# Edits to an antibody Fv modelled against MqsR

Target, the motility quorum-sensing regulator MqsR from Pseudomonadota: MEKRSAHYDLDDIKDVVARLGIRAFTRSSIDGGAEMGLASREMIAVVLGVERGMFYKSMTTYQDHKVWQDVYHVPTRAGPAYVKFTLRSSGSVVISFKRL

Starting Fv: VH: QVQLVQSGAEVKKPGASVKVSCKASGYSLTNDKMHWVRQAPGQGLEWMGRINFRLYVIKYAPRLQDRVTMTRDTSTSTVYMELSSLRSEDTAVYYCARTSAYPDQDAKEKFYWGQGTTVTVSS VL: DVVMTQSPLSLPVTLGQPASISCKSSQSLLDDNGDNDLNWFQQRPGQSPRRLIYKASNRASGVPDRFSGSGSGTDFTLKISRVEAEDVGVYYCMQDVQFPLTFGQGTRLEIK

Predicted complex (target, then binder):
């Protein structure tokens, strides 16, 4: 399923990232940002700078139609990034960070 | 169908603390924000803070941030507001109020309110 | 803090006549989406508040169409086209564009 409005409060997501730093990112999102040539500090700064106008869509997973994932298209110094937020049981909230 | 049920009235002495609970009946709070708002007798409404239940992100009113603590219990779908160092000026009805971002189309159209909890602070 | 100023603070009205309540904010309530984050609440005697209007002009579910909201930026109005006895109570505006959330002082509506 897809919708045109964000599922998660962006400011609250950013507060989680500010609190946890790189621990708010899944391993795959860290790897994706590294493939763009971004250091962990830079990936954190990119997420903290996300604006509501960068929102692309929200969608559910194939495994669970009740778990929403918010997608943003975010400019970075290394080009536009595909950034995806959800809440994992681990406490991670950034589950994708990769070249758009 | 969604009800917010608050704990009962309290009488406290100055300097004590009070902890008020707010439980969602028939609905999980996992995707909700819970606000706390108080109303002194014959006075208007004062926002105290809010908790994002699932992300566990809390915003406090600056005037109260040194005395108010909000917590949650995920297993019971309950939020708590604790106000310390009570003064007579804290005598009020304390309301919890819910907003939800999405599964309920009416979430942003309604600010669902609990029944209120009267807290009386007197010598 | 965003200061919310309501007028009048007391509003006696004859049954069946219109009523209008003003709310002014100390700064713009426009959010990043271009919406005015202004809410109107009604509190009947002895009851918890309920929301009448959100985003300045949208009626909440179950609110009679005699209630309408208008305004933009810093100036907002709640109108009741024909006051009924059940409309007695206190009306509050509230902004939710920035923390802390702040209410107006309230307007007490009474039947003459």
């Amino acid at each position: 399923m897809e919708k045109r409005s964000a599922h998660y409060d962006l400011d609250d997501i950013k507060d989680v990232v500010a609190r946890l730093g790189i621990r708010a990112f899944t391993r795959s999102s860290i790897d994706g940002g590294a493939e763009m040539g971004l250091a962990s500090r830079e990936m954190i700064a990119v997420v903290l700078g996300v604006e509501r106008g960068m929102f692309y869509k929200s969608m559910t997973t194939y495994q669970d139609h009740k778990v929403w994932q918010d997608v943003y298209h975010v400019p970075t110094r290394a080009g536009p990034a595909y950034v995806k937020f959800t809440l994992r049981s681990s406490g991670s909230v950034v589950i994708s960070f990769k070249r758009l | 169908q969604v009800q917010l049920v608050q704990s009962g009235a309290e009488v406290k002495k100055p300097g004590a603390s009070v902890k008020v609970s707010c439980k969602a009946s028939g609905y999980s709070l996992t995707n909700d924000k819970m606000h706390w708002v108080r109303q002194a007798p014959g006075q208007g409404l004062e926002w105290m803070g809010r908790i994002n239940f699932r992300l566990y992100v809390i915003k406090y009113a600056p005037r109260l941030q040194d005395r108010v603590t909000m917590t949650r219990d995920t297993s019971t779908s309950t939020v708590y507001m604790e106000l310390s160092s009570l003064r007579s000026e804290d005598t009020a009805v304390y309301y919890c109020a819910r907003t939800s971002a999405y599964p309920d189309q009416d979430a942003k159209e309604k600010f669902y309110w609990g029944q209120g909890t009267t807290v009386t602070v007197s010598s | 803090d965003v200061v919310m100023t309501q007028s009048p603070l007391s509003l006696p009205v004859t049954l069946g006549q219109p009523a209008s309540i003003s709310c002014k904010s100390s700064q713009s309530l426009l959010d990043d989406n271009g919406d005015n984050d202004l809410n109107w609440f009604q509190q009947r005697p002895g009851q918890s508040p309920r929301r009448l209007i959100y985003k300045a002009s949208n009626r909440a579910s179950g609110v009679p169409d005699r209630f309408s909201g208008s305004g933009s930026g810093t100036d907002f109005t709640l109108k009741i086209s024909r006051v009924e006895a059940e409309d007695v109570g206190v009306y509050y505006c509230m902004q939710d564009v920035q923390f802390p959330l702040t209410f107006g002082q309230g307007t007490r509506l009474e039947i003459k």

The starting Fv met the target through heavy-chain CDR-H1 and CDR-H2. Heavy-chain K33, R50 and K59 formed salt bridges with target D9, D12 and D15, respectively, while heavy-chain R54 and L55 lay against target L87. Numbering is sequential along each chain. All structures and binding outcomes here were computed, and none was measured.

## Round 1: heavy-chain N52L

Heavy-chain N52L ranked far worse than the parent sequence, meaning the best design so far. The asparagine had rested against target D12 and hydrogen-bonded to it, and with leucine the Fv could not be placed reliably. Leucine's side chain cannot donate a hydrogen bond, which probably made it a poor neighbour for the carboxylate.

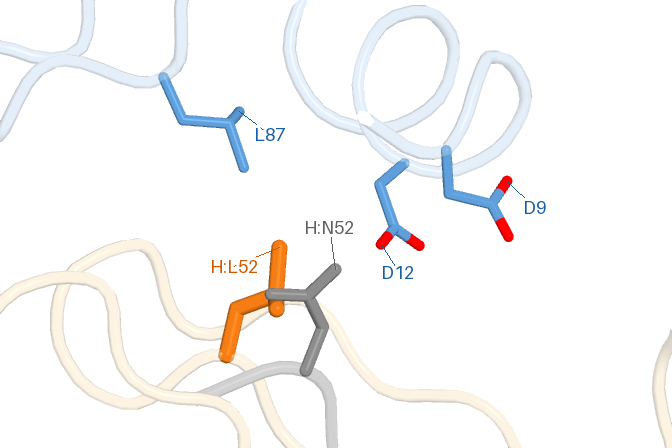
Heavy-chain N52L near target D9, D12 and L87, with the old side chain gray, the new one orange and target residues blue. Throughout, dashed lines are the polar contacts of just the one model drawn; the text goes by what most predictions agree on, which may be fewer bonds.

## Round 2: heavy-chain L55W

By the model, heavy-chain L55W made the Fv far less likely to bind. The CDR-H2 leucine had nestled against target D12, I13 and L87, whereas the variant had no dependable binding arrangement. The indole may have been too bulky for that space.

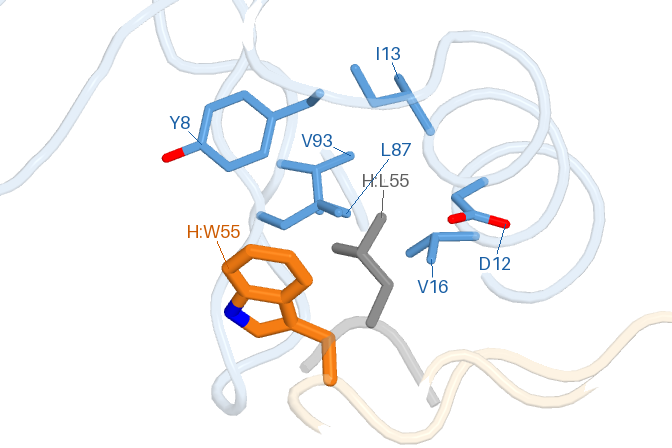
Heavy-chain L55W among target D12, I13, V16 and L87.

## Round 3: heavy-chain Y56W

The heavy-chain Y56W variant ranked worse. Both aromatic residues only grazed target R19 from CDR-H2, and light-chain D32 gained a contact with target R52. These contacts did not explain the decline.

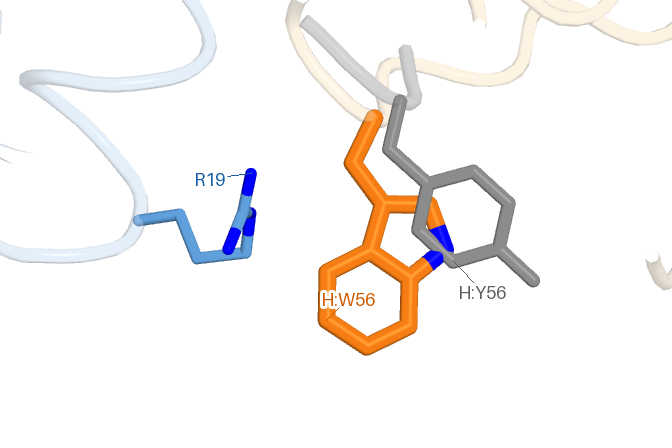
Heavy-chain Y56W beside target R19.

## Round 4: heavy-chain V57H and light-chain N33W

Together, heavy-chain V57H and light-chain N33W ranked far worse. The CDR-H2 valine had lain against target D12 and D15, and the CDR-L1 asparagine had just reached target R52. The variant gave no trustworthy complex. Both edits added bulk, but their effects could not be separated.

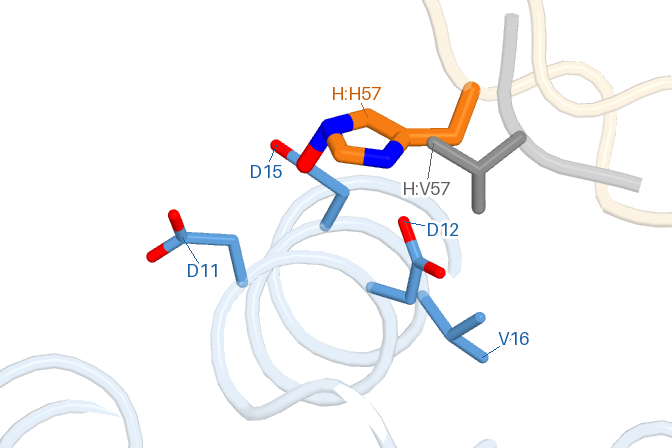
Heavy-chain V57H near target D11, D12, D15 and V16.

## Round 5: heavy-chain K33L

With heavy-chain K33L, the model judged binding less likely. The salt bridge to target D9 disappeared, and leucine only brushed target D12. The Fv shifted: heavy-chain L55 traded target I13 for V16, N52 lost its packing against target D12, and CDR-H3 reached target Y8 and D9. A hydrophobic side chain may have suited these acidic surroundings poorly.

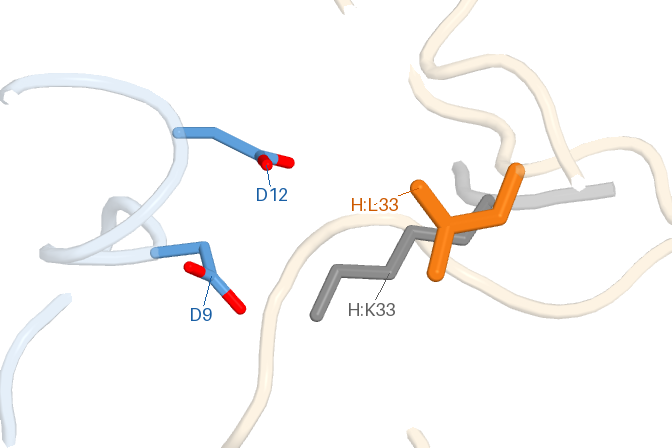
Heavy-chain K33L with target D9 and D12.

## Round 6: heavy-chain K59G

Heavy-chain K59G ranked worse than the parent sequence. The CDR-H2 lysine had paired with target D15, whereas glycine made no lasting contact and the Fv adopted a different orientation. The charge pair probably helped position the loop along the target helix, although glycine's flexibility could also have mattered.

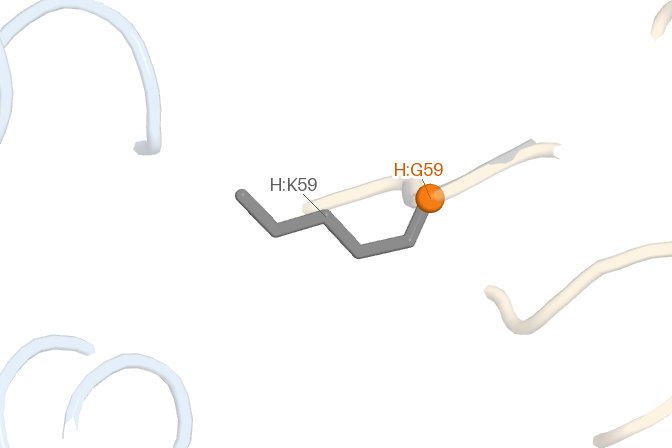
Heavy-chain K59G, with the old binder laid onto the new pose and no target residue near enough to draw.

## Round 7: heavy-chain K33R

The ranking worsened with heavy-chain K33R. Arginine bridged to target D12 as well as D9, but the Fv shifted much as it had with leucine, and heavy-chain N52 again lost its packing against target D12. The larger side chain may have disturbed its neighbours, so an added salt bridge was no guarantee of improvement. The starting Fv remained the parent sequence.

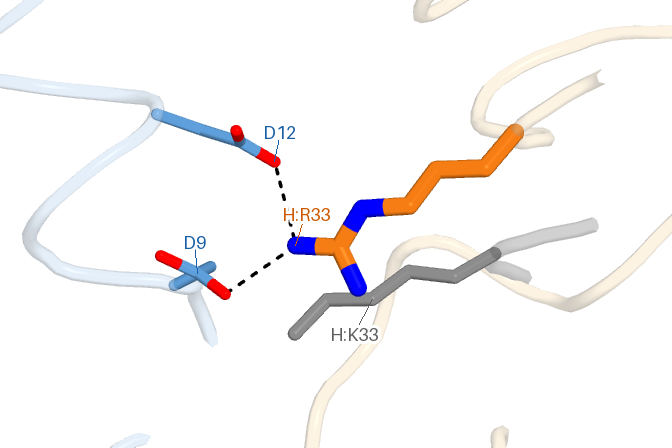
Heavy-chain K33R with target D9 and D12.

## Round 8: heavy-chain Y102F

Heavy-chain Y102F ranked better and was carried forward. The CDR-H3 tyrosine had only skimmed target K3, whereas phenylalanine settled against target H7 and Y8. Removing the hydroxyl plausibly let the ring approach this loop without burying a polar group. As the Fv shifted, heavy-chain P103 met target Y8, heavy-chain L55 moved from target I13 to V16, and the heavy-chain Y56 backbone hydrogen-bonded to target R19.

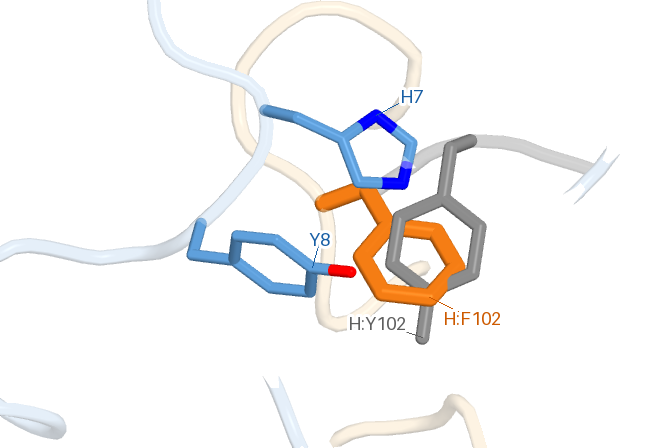
Heavy-chain Y102F beside target H7 and Y8, with the old binder laid onto the new pose.

## Round 9: light-chain D32S and L101Y

Light-chain D32S and L101Y made the Fv more likely to bind, by the model, and both entered the parent sequence. In CDR-L1, serine lay against target R52 as aspartate had. In CDR-L3, neither leucine nor tyrosine consistently reached the target. The contacts offered no explanation, and neither edit could be credited alone.

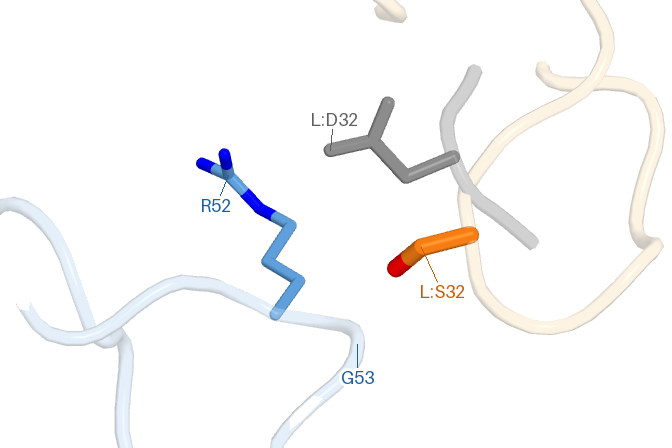
Light-chain D32S near target R52 and G53.

## Round 10: heavy-chain F102L and D104E

The combination of heavy-chain F102L and D104E ranked worse. Leucine lost the ring's contacts with target H7 and Y8, and glutamate did not keep the aspartate's salt bridge to target K3. The Fv moved, separating heavy-chain R50 from target D9 and heavy-chain L55 from target V16 and R19. Hydrophobicity and charge were preserved, which suggested that shape mattered at one or both positions.

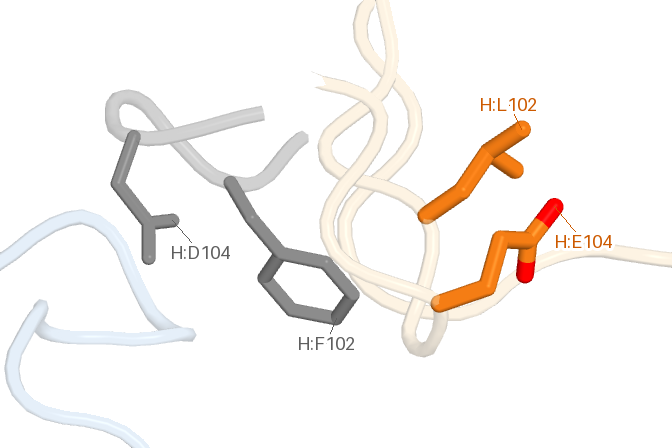
Heavy-chain F102L and D104E, with the old binder laid onto the new pose and no target residue near enough to draw.

## Round 11: heavy-chain D104T

Heavy-chain D104T lowered the modelled likelihood of binding. Threonine made no persistent contact in place of the salt bridge to target K3. Heavy-chain N31 gained a hydrogen bond to the target H7 backbone, but heavy-chain F102 left target Y8 and the CDR-H2 backbone released target R19. The carboxylate appeared to help hold the wider interface in register.

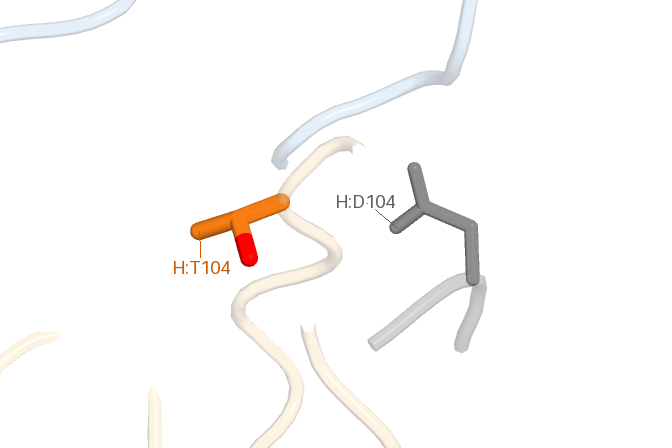
Heavy-chain D104T, with the old binder laid onto the new pose and no target residue within drawing range.

## Round 12: heavy-chain K33N

The heavy-chain K33N variant ranked better and became the parent sequence. Asparagine gave up the salt bridge to target D9 and made no stable contact itself, while heavy-chain P103 gained one with target H7. That bridge was therefore dispensable in this background. A small polar residue may have let CDR-H3 settle better than leucine or arginine did, although those were tried in an earlier parent sequence.

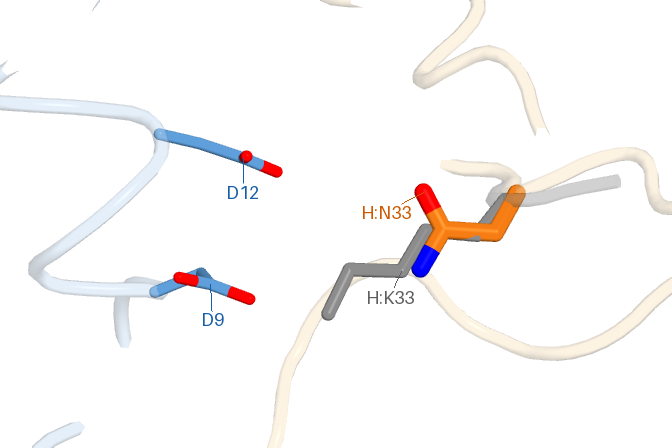
Heavy-chain K33N with target D9 and D12.

## Round 13: heavy-chain D104S

Heavy-chain D104S ranked far worse. By now the aspartate bridged to target K3, lay against target A6 and H7, and hydrogen-bonded to that histidine. Serine maintained none of this, and the shifted CDR-H2 lost its contacts with target V16 and R19. A short, neutral side chain apparently could not stand in for the carboxylate.

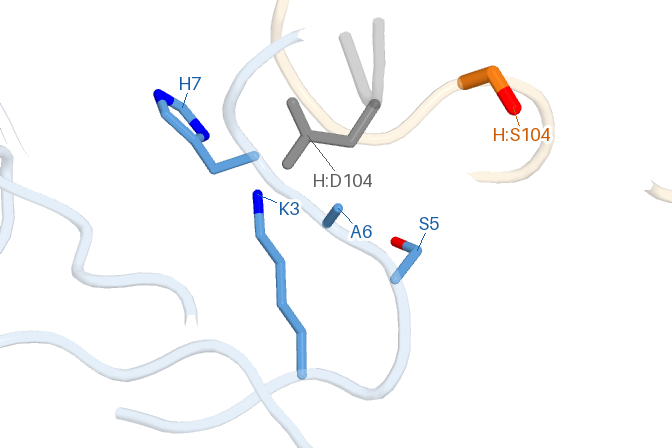
Heavy-chain D104S near target K3, S5, A6 and H7.

## Round 14: heavy-chain R50S

The model rated heavy-chain R50S far less likely to bind. The CDR-H2 arginine had formed salt bridges with target D9 and D12, and without it the placement of the Fv was uncertain. Serine presumably lacked both the reach and the charge to complement this acidic patch.

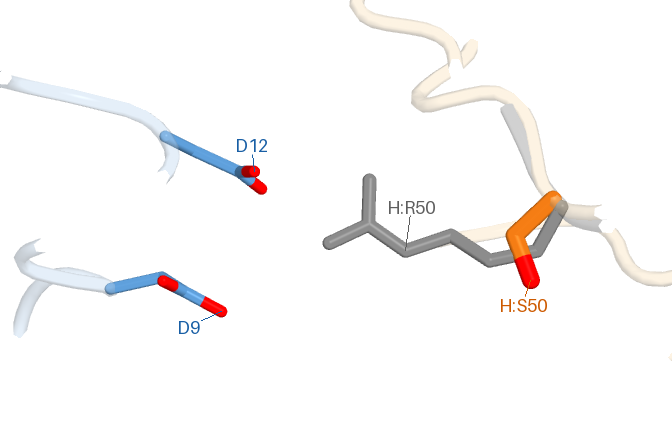
Heavy-chain R50S near target D9 and D12, with the variant laid onto the earlier design's pose.

## Round 15: heavy-chain L55V and D104I

Heavy-chain L55V with D104I ranked far worse. The leucine had contacted target V16 and L87, with its backbone bonded to target R19, while the aspartate had engaged target K3, A6 and H7. No reliable complex emerged. Valine may have been too short, but round 13 suggested that losing the aspartate could have been enough.

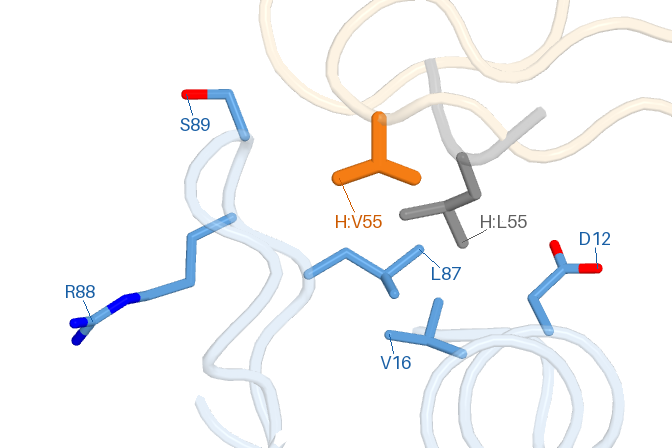
Heavy-chain L55V among target D12, V16, L87 and R88.

## Round 16: heavy-chain L55N and D104L

Binding was far less likely, by the model, with heavy-chain L55N and D104L. The edits put an amide where leucine had met target V16 and L87, and a hydrocarbon where aspartate had met target K3. Either mismatch could have accounted for the lack of a well-defined complex.

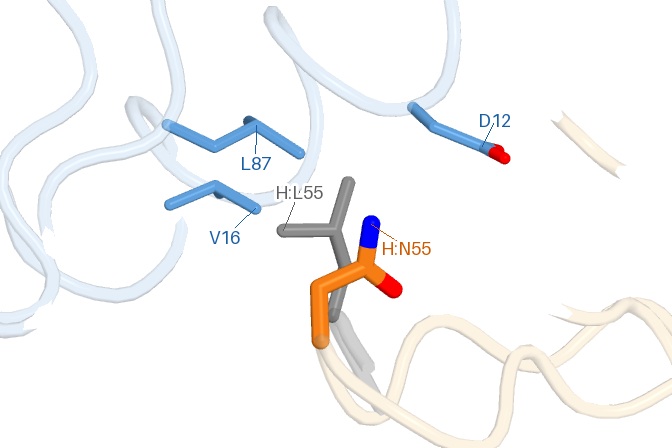
Heavy-chain L55N near target D12, V16 and L87, with the variant laid onto the earlier design's pose.

## Round 17: heavy-chain F102S and P103T

The variant carrying heavy-chain F102S and P103T ranked far worse. Phenylalanine and proline had together covered target H7, Y8 and D9. Serine only brushed target K3, A6 and H7, while threonine hydrogen-bonded to the target A6 backbone and heavy-chain N31 to target H7. Heavy-chain R50 lost target D9, and heavy-chain D104 lost part of its hold on target A6 and H7. The new hydrogen bonds apparently did not compensate for the lost ring packing or the proline's rigidity.

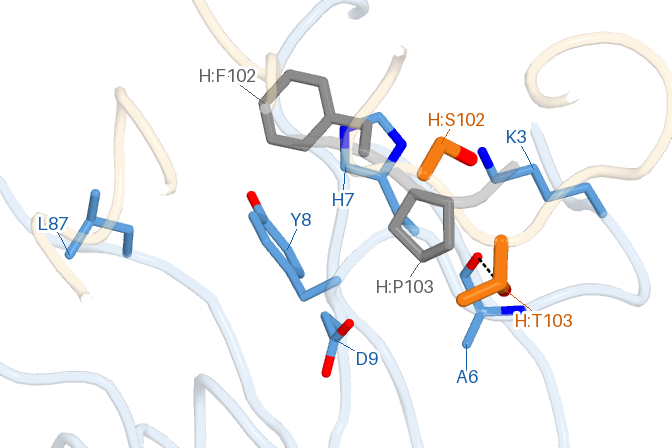
Heavy-chain F102S and P103T near target K3, A6, H7, Y8 and D9.

## Round 18: heavy-chain L55Y and Q105L

Heavy-chain L55Y and Q105L together ranked far worse. The original leucine had sat against target V16 and L87, and the CDR-H3 glutamine against target H7, but the variant could not be positioned with confidence. Tyrosine may have crowded the site, as suspected for tryptophan, though its effect was not isolated.

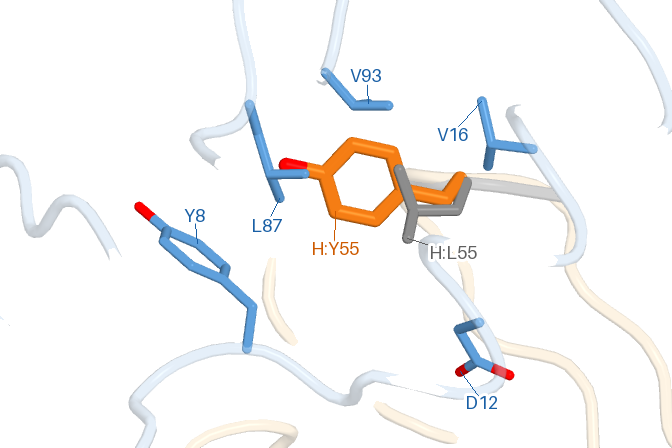
Heavy-chain L55Y near target Y8, D12, V16 and L87, with the variant laid onto the earlier design's pose.

## The resulting design

The best design carried heavy-chain K33N and Y102F with light-chain D32S and L101Y. It ranked far better than the starting Fv, and its interface was predicted with confidence.

Final Fv: VH: QVQLVQSGAEVKKPGASVKVSCKASGYSLTNDNMHWVRQAPGQGLEWMGRINFRLYVIKYAPRLQDRVTMTRDTSTSTVYMELSSLRSEDTAVYYCARTSAFPDQDAKEKFYWGQGTTVTVSS VL: DVVMTQSPLSLPVTLGQPASISCKSSQSLLDSNGDNDLNWFQQRPGQSPRRLIYKASNRASGVPDRFSGSGSGTDFTLKISRVEAEDVGVYYCMQDVQFPYTFGQGTRLEIK

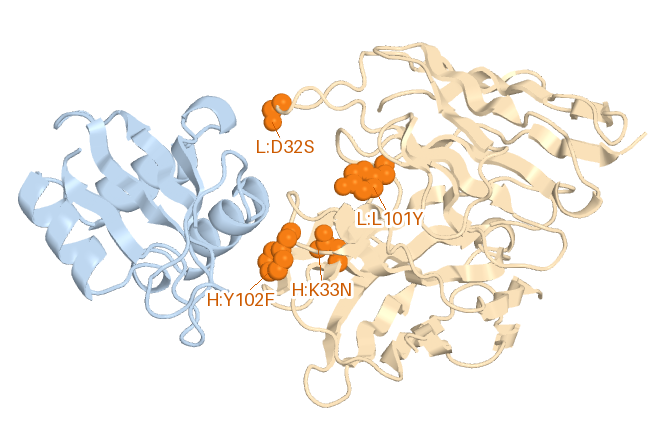
The whole final complex, with the target pale blue, the binder pale orange and the side chains that differ from the start as orange spheres.

## What MqsR wanted from a binder

Against the target's acidic patch, the predictions favored positive charge in CDR-H2: heavy-chain R50 for target D9 and D12, and heavy-chain K59 for target D15. They also favored a hydrogen-bond donor, heavy-chain N52, beside target D12. Heavy-chain L55 supplied a medium-sized aliphatic side chain for target V16 and L87, with heavy-chain R54 and V57 packing on either side. Every replacement of that leucine ranked far worse, although only tryptophan was tried alone.

Against the target's N-terminal loop, the predictions favored the nonpolar rings of heavy-chain F102 and P103 over target H7 and Y8, and an aspartate at heavy-chain position 104 for target K3 and H7. At heavy-chain position 33, a small neutral amide was preferred to a salt-bridging lysine. The light chain contributed little direct contact, through S32 at target R52.

The changes to avoid, by the model, were removing the charge of heavy-chain R50, K59 or D104, making heavy-chain N52 hydrophobic, adding bulky rings to CDR-H2, and exchanging the CDR-H3 rings for small polar side chains.